The target is CPF_1959, a UPF0102 family protein from Clostridium perfringens. Its binding site combines an exposed strand edge, where a binder can pair backbone to backbone, with a neighbouring surface rich in aromatic and aliphatic side chains.

Target sequence: MKKYNKSIGFYGEDLSAKFLKKEGYSILEKNFNCSSGEIDIIAIKDEIISFIEVKSRFSNSFGNPKESVTCSKQGRIINAAKYYLHVKKLYNYYIRFDVIEVNFHIDSSKYELNFLKDAFRV

The starting design, an 89-residue minibinder: SEERTETLDANGRDSYITVDVPFSLDLARGLLVVIKESIVDAQALLAETEAAIAGGREELRREAASIRADIRRLRRIRDLLREYLRAGQ

Predicted complex (target, then binder):
Amino acid sequence: MKKYNKSIGFYGEDLSAKFLKKEGYSILEKNFNCSSGEIDIIAIKDEIISFIEVKSRFSNSFGNPKESVTCSKQGRIINAAKYYLHVKKLYNYYIRFDVIEVNFHIDSSKYELNFLKDAFRV
Amino acid sequence: SEERTETLDANGRDSYITVDVPFSLDLARGLLVVIKESIVDAQALLAETEAAIAGGREELRREAASIRADIRRLRRIRDLLREYLRAGQ
């Protein structure tokens, strides 16, 4: 996580959206915000709506690509998801909460993207 | 070309996918812009922090040292990206 610039999150989110499309997902929303929370990417595949948190970092920040979303952040994502489903009248879908971690390894000029399906549950 | 690894959960479903992808030149250029902006932002925050210390906020000395360390790390990342871009031309 960069302390000084929000732009790395933009690149991580853009790469995540491209990855999800390659995996057969359709992107429903990016950067959804409401008064009770926010969601980075909302996508659908096989009648499952995924609410996706994207974490971006440079390689030595955490070293652990599978870090959990905090309970506070989970609550905000869940609240925003409930609002989104209500406003869009999407009542008959299975839902899932996923995490994508994007680690930029500058020394090897590569990034690692980790897609953790079903990372947390209501 | 990217490398894709898939790990299944105990129920045989896809629960974890990893891809490793080399930087495109466009991505490396974009990251370099981000790093340059981060250095400018960190330098501005350091200047504000040092002014506060000079004005009596002595408790901020560890924060100023942390910001200086961050600037050194950001400059190393900047230099690596510049090298990569130079080699790709």

Every structure and effect on binding described here is computed rather than measured.

The binder lays its second strand along the target's edge, between Tyr111 and Lys117, while its two helices cover target residues including Tyr11, Phe58, Phe104 and Ile106. Each mutant is built on the reference, meaning the best design so far, and compared with it. The starting design is the first reference.

As long as p.Ile35Glu+p.Arg73Lys is included, the binder is predicted to fall far short of the reference. Ile35, in the first helix, originally rests against target Phe58, while Arg73, in the second, only grazes the target from Phe58 to Ser61. The mutant cannot be placed reliably, so its contacts are unknown. Putting a charged glutamate beside an aromatic ring looks more costly than exchanging two positive residues, though the swaps are not separated here. Neither is kept.

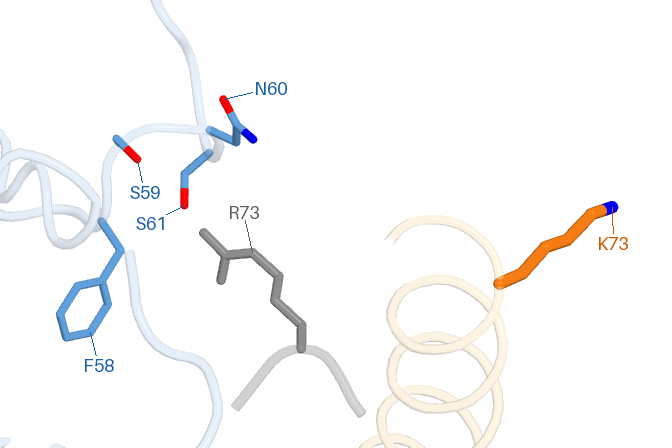
The p.Arg73Lys swap, with the mutant laid onto the earlier pose, showing the old side chain in gray, the new in orange, and target Phe58, Ser59, Asn60 and Ser61 in blue. The close-ups each come from a single predicted structure, whose polar contacts are dashed; some don't hold up in repeat predictions, and the text doesn't count them.

Predicted binding after p.Arg4Tyr+p.Glu37Val is worse than that of the reference. Arg4, in the first strand, forms a salt bridge with target Glu23, which tyrosine reduces to a hydrogen bond. In the first helix, Val37 loses glutamate's faint touch on target Ser7, and elsewhere binder Asp70 loses its hydrogen bond to target Tyr4. The missing charge pair is a plausible cause, and both swaps are dropped.

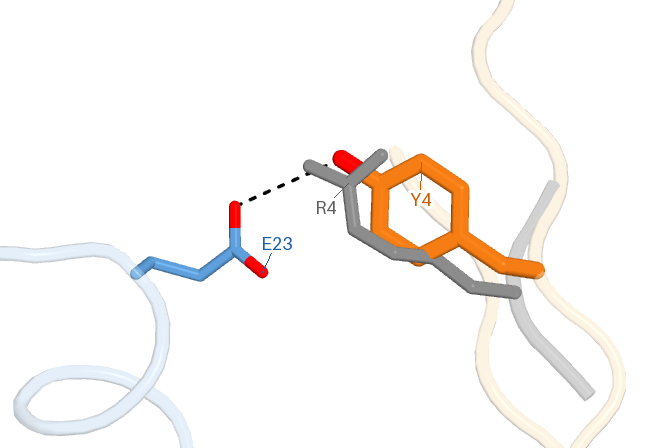
The p.Arg4Tyr swap beside target Glu23.

In the p.Arg73Trp+p.Tyr84Arg mutant, the modelled bond with the target is weaker than in the reference. Trp73 settles against target Phe58, and Arg84, late in the second helix, meets target Ser109 as tyrosine did. Binder Asp70 gains a salt bridge to target Lys2, and binder Leu74 leans on target Tyr4. These added contacts do not explain the decline. The reference stands.

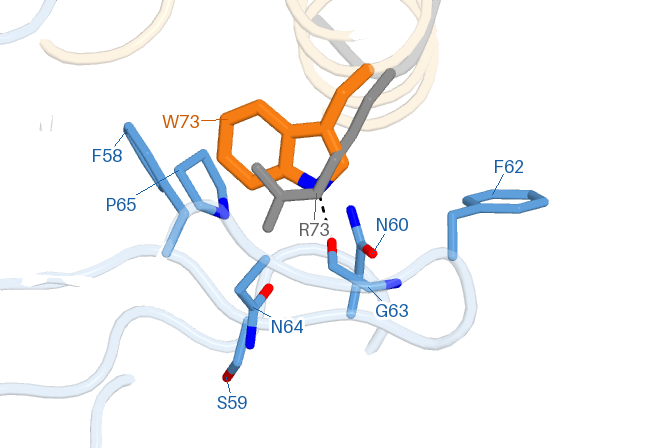
The p.Arg73Trp swap with target Phe58, Ser59, Asn60 and Phe62 through Pro65.

Next is p.Arg73Ser. The predicted call: essentially no change in binding. Serine trades arginine's glancing contacts around target Phe58 for one with target Met1, while binder Val34 loses touch with target Ile8. The long positive side chain seems to contribute little, but with nothing gained, it stays.

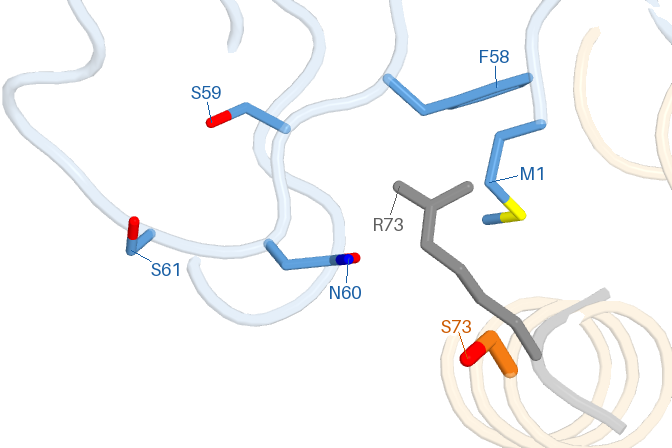
The p.Arg73Ser swap with target Met1 and Phe58 through Ser61.

With p.Ala42Met+p.Asp70Phe included, the binder is expected to track the reference closely. Ala42 and Asp70, one on each helix, both touch target Tyr4, and Asp70 also hydrogen-bonds to it. Neither replacement holds a lasting contact, and binder Leu45 lets go of the same ring. Target Tyr4 therefore looks like a dispensable partner. The swaps are not carried forward.

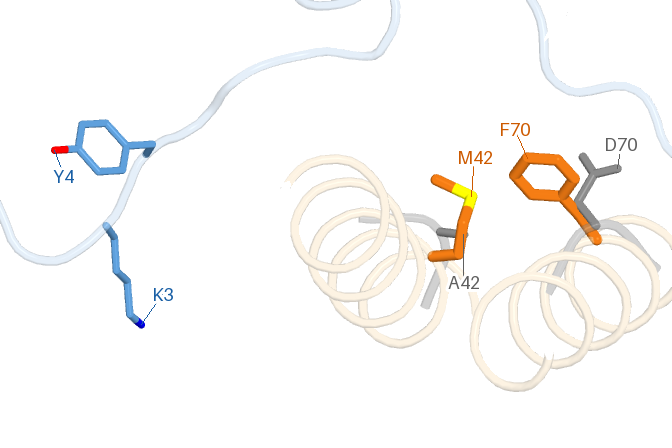
The p.Ala42Met and p.Asp70Phe swaps near target Lys3 and Tyr4.

Computed binding after p.Tyr16Phe+p.Arg73Lys is on par with that of the reference, which is retained. Tyr16, on the pairing strand, hydrogen-bonds to target Lys66 and lies against that residue, Asn114 and Leu116. Phenylalanine lacks the hydroxyl and keeps only Leu116, while Lys73 merely brushes target Met1. Seeing lysine tolerated here strengthens the suspicion that Glu35 caused the first mutant's trouble.

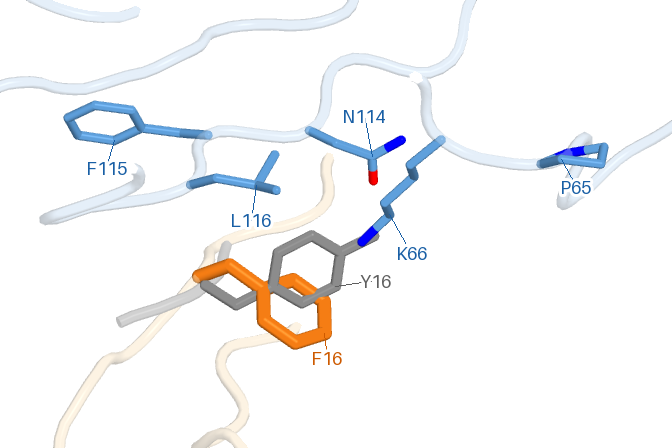
The p.Tyr16Phe swap with target Pro65, Lys66, Asn114, Phe115 and Leu116.

In the p.Ser66Gln+p.Leu74Trp mutant, the predicted bond is about as strong as in the reference. Both swaps sit in the second helix. Gln66 just reaches target Lys2 and Tyr4, where serine had no steady partner, and Trp74 turns a marginal touch on target Tyr4 into packing against Tyr4 and Asn5. Extra bulk against the target's N-terminus appears to buy little, and it is not kept.

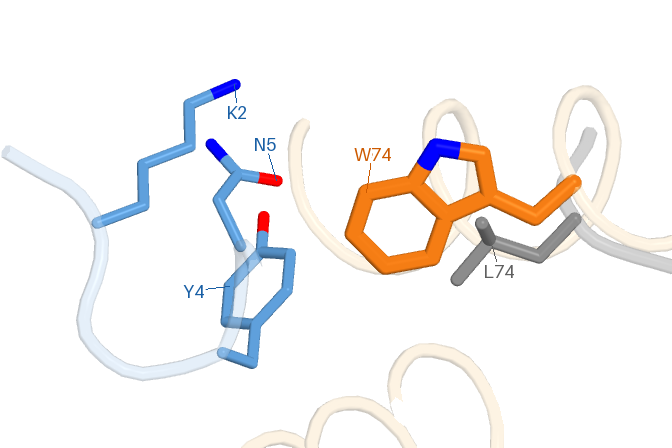
The p.Leu74Trp swap near target Lys2, Tyr4 and Asn5.

Now consider p.Asp14Tyr. The predicted call: binding stays about level. Asp14, in the loop before the pairing strand, skims target Lys117, and tyrosine skims both Lys117 and Asp118. The ring seems to find no surface to settle on, so the reference is unchanged.

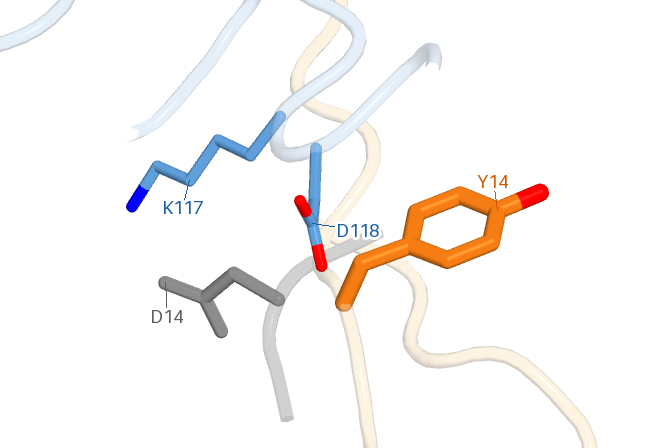
The p.Asp14Tyr swap near target Lys117 and Asp118, with the old binder laid onto the new pose.

As long as p.Ser1Asn is the only swap, the binder is predicted to keep pace with the reference. Neither side chain at the binder's N-terminus holds on to the target, which fits the flat result. A new contact between binder Leu45 and target Lys3 makes no evident difference, and Ser1 stays.

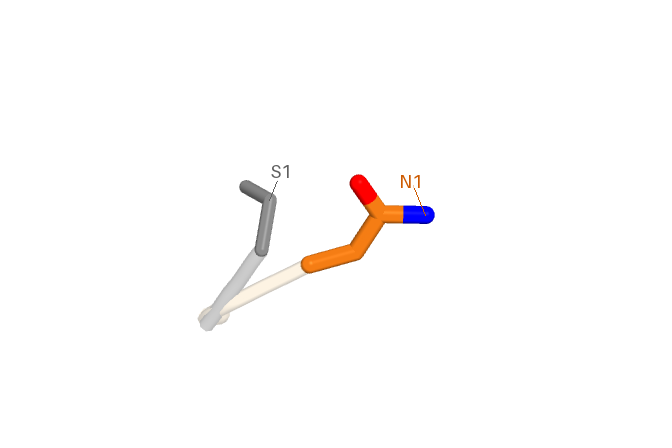
The p.Ser1Asn swap, with no target residue close enough to draw.

Predicted binding after p.Asp20Ile is better than that of the reference. Asp20, on the pairing strand, holds its negative charge close to target Glu112. Isoleucine instead nestles against target Lys110 and Glu112, whose side chains offer nonpolar stems beneath their charged tips. Relief of repulsion is the likely benefit, perhaps helped by isoleucine's preference for strands. The gain comes even though binder Thr18 loses its packing against target Glu112 and binder Asp70 its hydrogen bond to target Tyr4. This mutant becomes the reference.

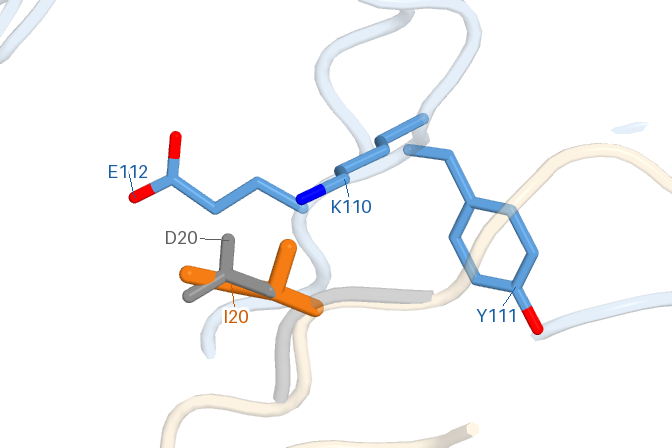
The p.Asp20Ile swap with target Lys110, Tyr111 and Glu112.

In the p.Arg73Ser mutant of this new background, the modelled bond is about as strong as in the reference. Here Arg73 touches target Met1 and hydrogen-bonds to the backbone of target Phe58. Serine does neither, but binder Arg76 gains a salt bridge to target Asp107, which may compensate. Arginine again stays without appearing essential.

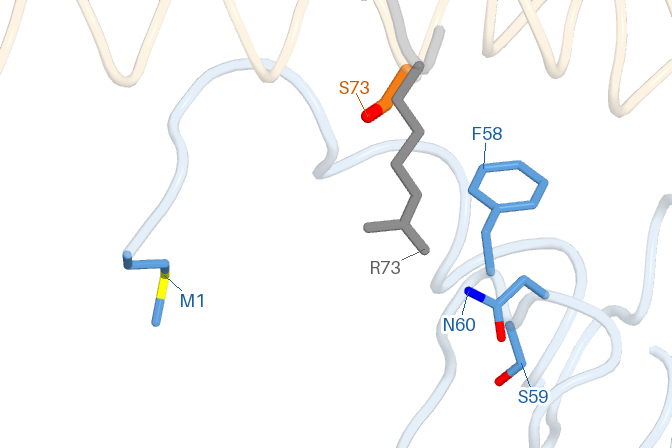
The p.Arg73Ser swap with target Met1, Phe58, Ser59 and Asn60.

Next is p.Phe23Val. The predicted call: little effect on binding. Phe23, in the loop after the pairing strand, contacts target Phe104, Ile106, Ser109, Lys110 and Tyr111. Valine gives up Phe104 and Ile106 but keeps the rest, including the backbone hydrogen bond to Ser109. The ring's reach may be unnecessary, or new polar contacts from binder Ser66 and Asp70 to the target's N-terminus may offset its loss. Valine is not adopted.

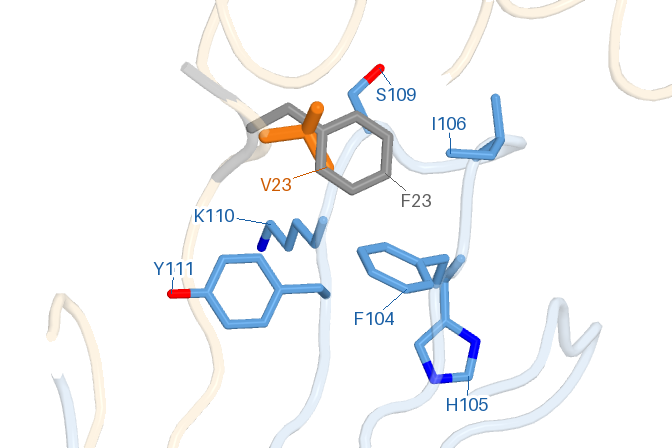
The p.Phe23Val swap with target Phe104 through Ile106 and Ser109 through Tyr111.

With p.Glu2Asp+p.Leu81Trp included, the binder is expected to underperform the reference. Glu2, near the binder's N-terminus, forms a salt bridge with target Lys22 that the shorter aspartate fails to keep. In the second helix, Trp81 retains leucine's contact with target Ile106 and adds Ser109. The lost bridge, an awkward fit for the large ring, or both could be responsible. The pair is set aside.

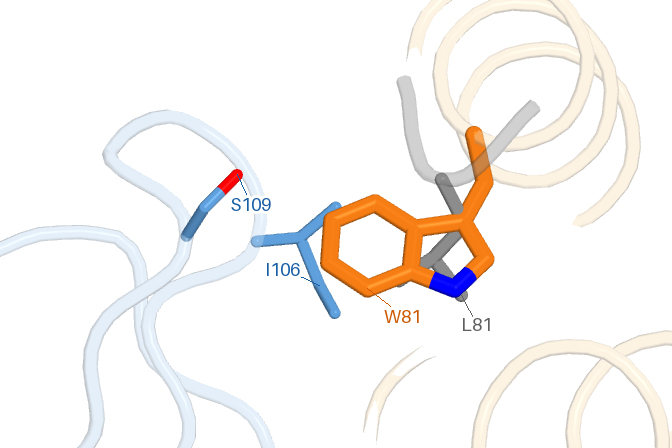
The p.Leu81Trp swap beside target Ile106 and Ser109.

Computed binding after p.Ile17Val+p.Val19Ala is on par with that of the reference. Both smaller strand residues still touch target Phe19 and keep their backbone hydrogen bonds, to target Phe115 and Leu113 respectively, but stop packing against those two partners. Backbone pairing may matter more than side-chain size here, although a new salt bridge from binder Asp14 to target Lys117 could mask a cost. Ile17 and Val19 remain.

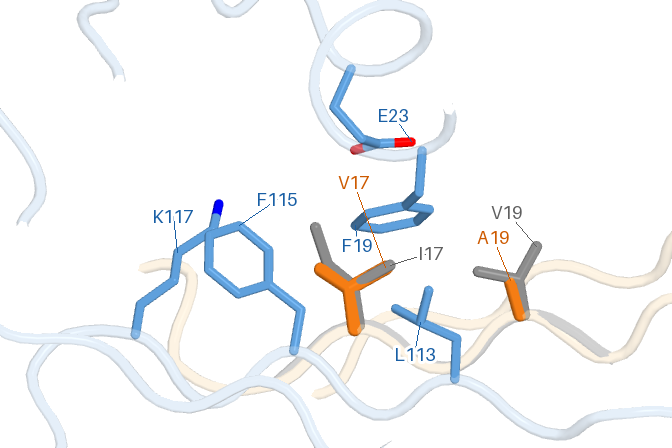
The p.Ile17Val and p.Val19Ala swaps with target Phe19, Glu23, Leu113, Phe115 and Lys117.

In the p.Tyr16Lys+p.Phe23Ile mutant, the predicted bond is stronger than in the reference. Lys16 loses the hydrogen bond that tyrosine makes to target Asn114 in this background, yet still lies along Asn114 and Leu116. Ile23 behaves much as valine did, holding target Ser109, Lys110 and Tyr111 while releasing Phe104 and Ile106. Binder Asp70 also regains its hydrogen bond to target Tyr4. The contacts offer no clear reason for the gain, and neither swap can claim it alone. Both enter the reference.

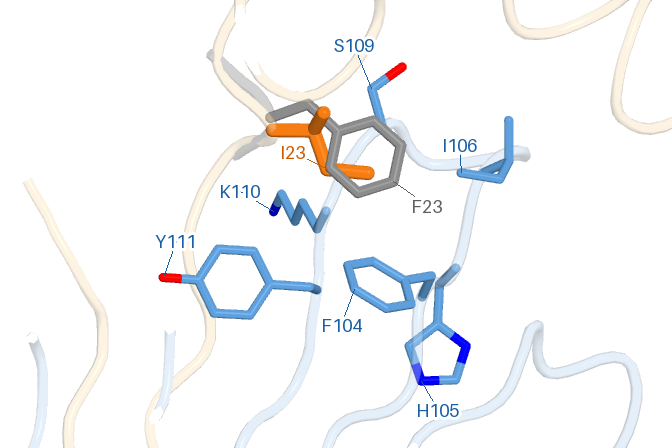
The p.Phe23Ile swap with target Phe104 through Ile106 and Ser109 through Tyr111.

Now consider p.Val34Ser+p.Ala42Glu. The predicted call: binding is much the same. Val34, in the first helix, sits among target Ser7, Ile8 and Tyr11. Serine keeps Ser7 and hydrogen-bonds to the backbone of Ile8, possibly balancing the lost nonpolar contact. Glu42 leaves target Tyr4, as does binder Ser38, again suggesting that this ring matters little. Neither swap is kept.

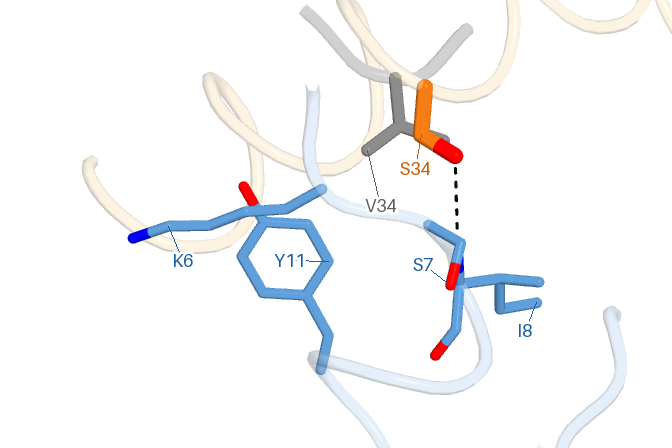
The p.Val34Ser swap with target Lys6, Ser7, Ile8 and Tyr11.

As long as p.Asp14Val+p.Ile35Ala is included, the binder is predicted to outbind the reference. Asp14 has a salt bridge with target Lys117 at this stage, whereas valine hardly reaches that residue. Ala35 gives up isoleucine's contact with target Phe58, and neighbouring binder Val34 picks the ring up. A smaller residue may let the helix settle more comfortably, but the swaps are not tested separately. Alanine's acceptability does suggest that glutamate's problem at position 35 was its charge more than the loss of isoleucine. This mutant becomes the reference.

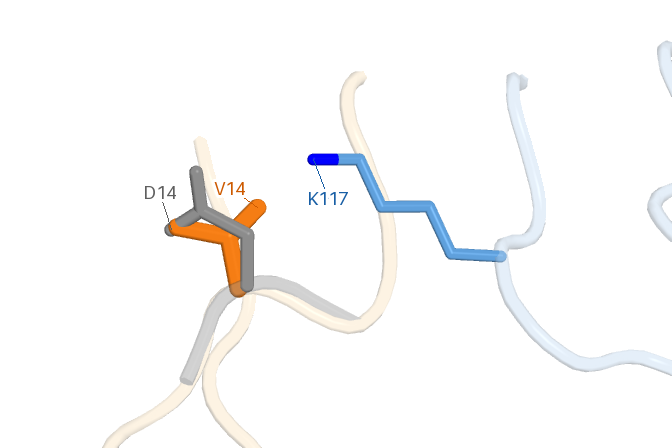
The p.Asp14Val swap beside target Lys117.

Predicted binding after p.Thr18Gln is on par with that of the reference. Thr18, midway along the pairing strand, hydrogen-bonds to target Asn114. Glutamine keeps that bond and reaches target Glu112 for another, but binder Ile20 loses its own contact with Glu112. The exchange looks roughly even, and threonine stays.

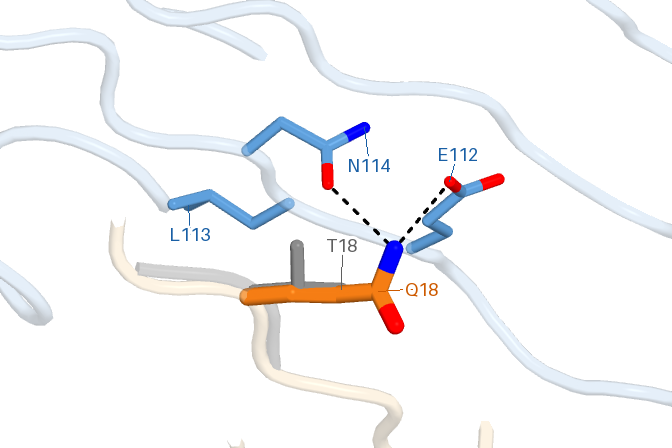
The p.Thr18Gln swap with target Glu112, Leu113 and Asn114.

The best design overall carries p.Asp14Val+p.Tyr16Lys+p.Asp20Ile+p.Phe23Ile+p.Ile35Ala. It is predicted to bind far better than the starting design, with a confidently modelled interface.

Its sequence: SEERTETLDANGRVSKITVIVPISLDLARGLLVVAKESIVDAQALLAETEAAIAGGREELRREAASIRADIRRLRRIRDLLREYLRAGQ

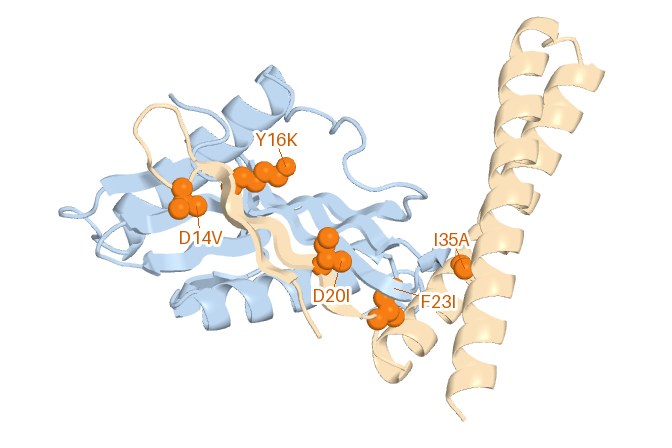
The whole final complex, with the target in pale blue, the binder in pale orange and the side chains that differ from the start as orange spheres.

Against this target, the predictions favor a paired strand backed by nonpolar packing. Binder positions 15, 17, 19, 21 and 23 make backbone hydrogen bonds to target Lys117, Phe115, Leu113, Tyr111 and Ser109. Nonpolar side chains at 17 and 19 cover target Phe19 and tolerate some trimming. The clearest single lesson is at position 20, where isoleucine is favored over an acid facing target Glu112. Isoleucine at 23 with lysine at 16 is favored as a pair, as is valine at 14 with alanine at 35.

On the helices, the best model uses aliphatic residues at 27, 31, 34, 74, 77, 80 and 81 to cover the target surface around Tyr11, Phe58, Phe104 and Ile106, though several of these positions are never varied. The predictions also favor keeping binder Glu2 and Arg4 opposite target Lys22 and Glu23, and avoiding a negative charge at 35, with the caveat that each of these lessons comes from a double swap. Tryptophan at 73 or 81 appears only in mutants predicted to bind less well, and adding bulk against the target's N-terminus brings no computed gain.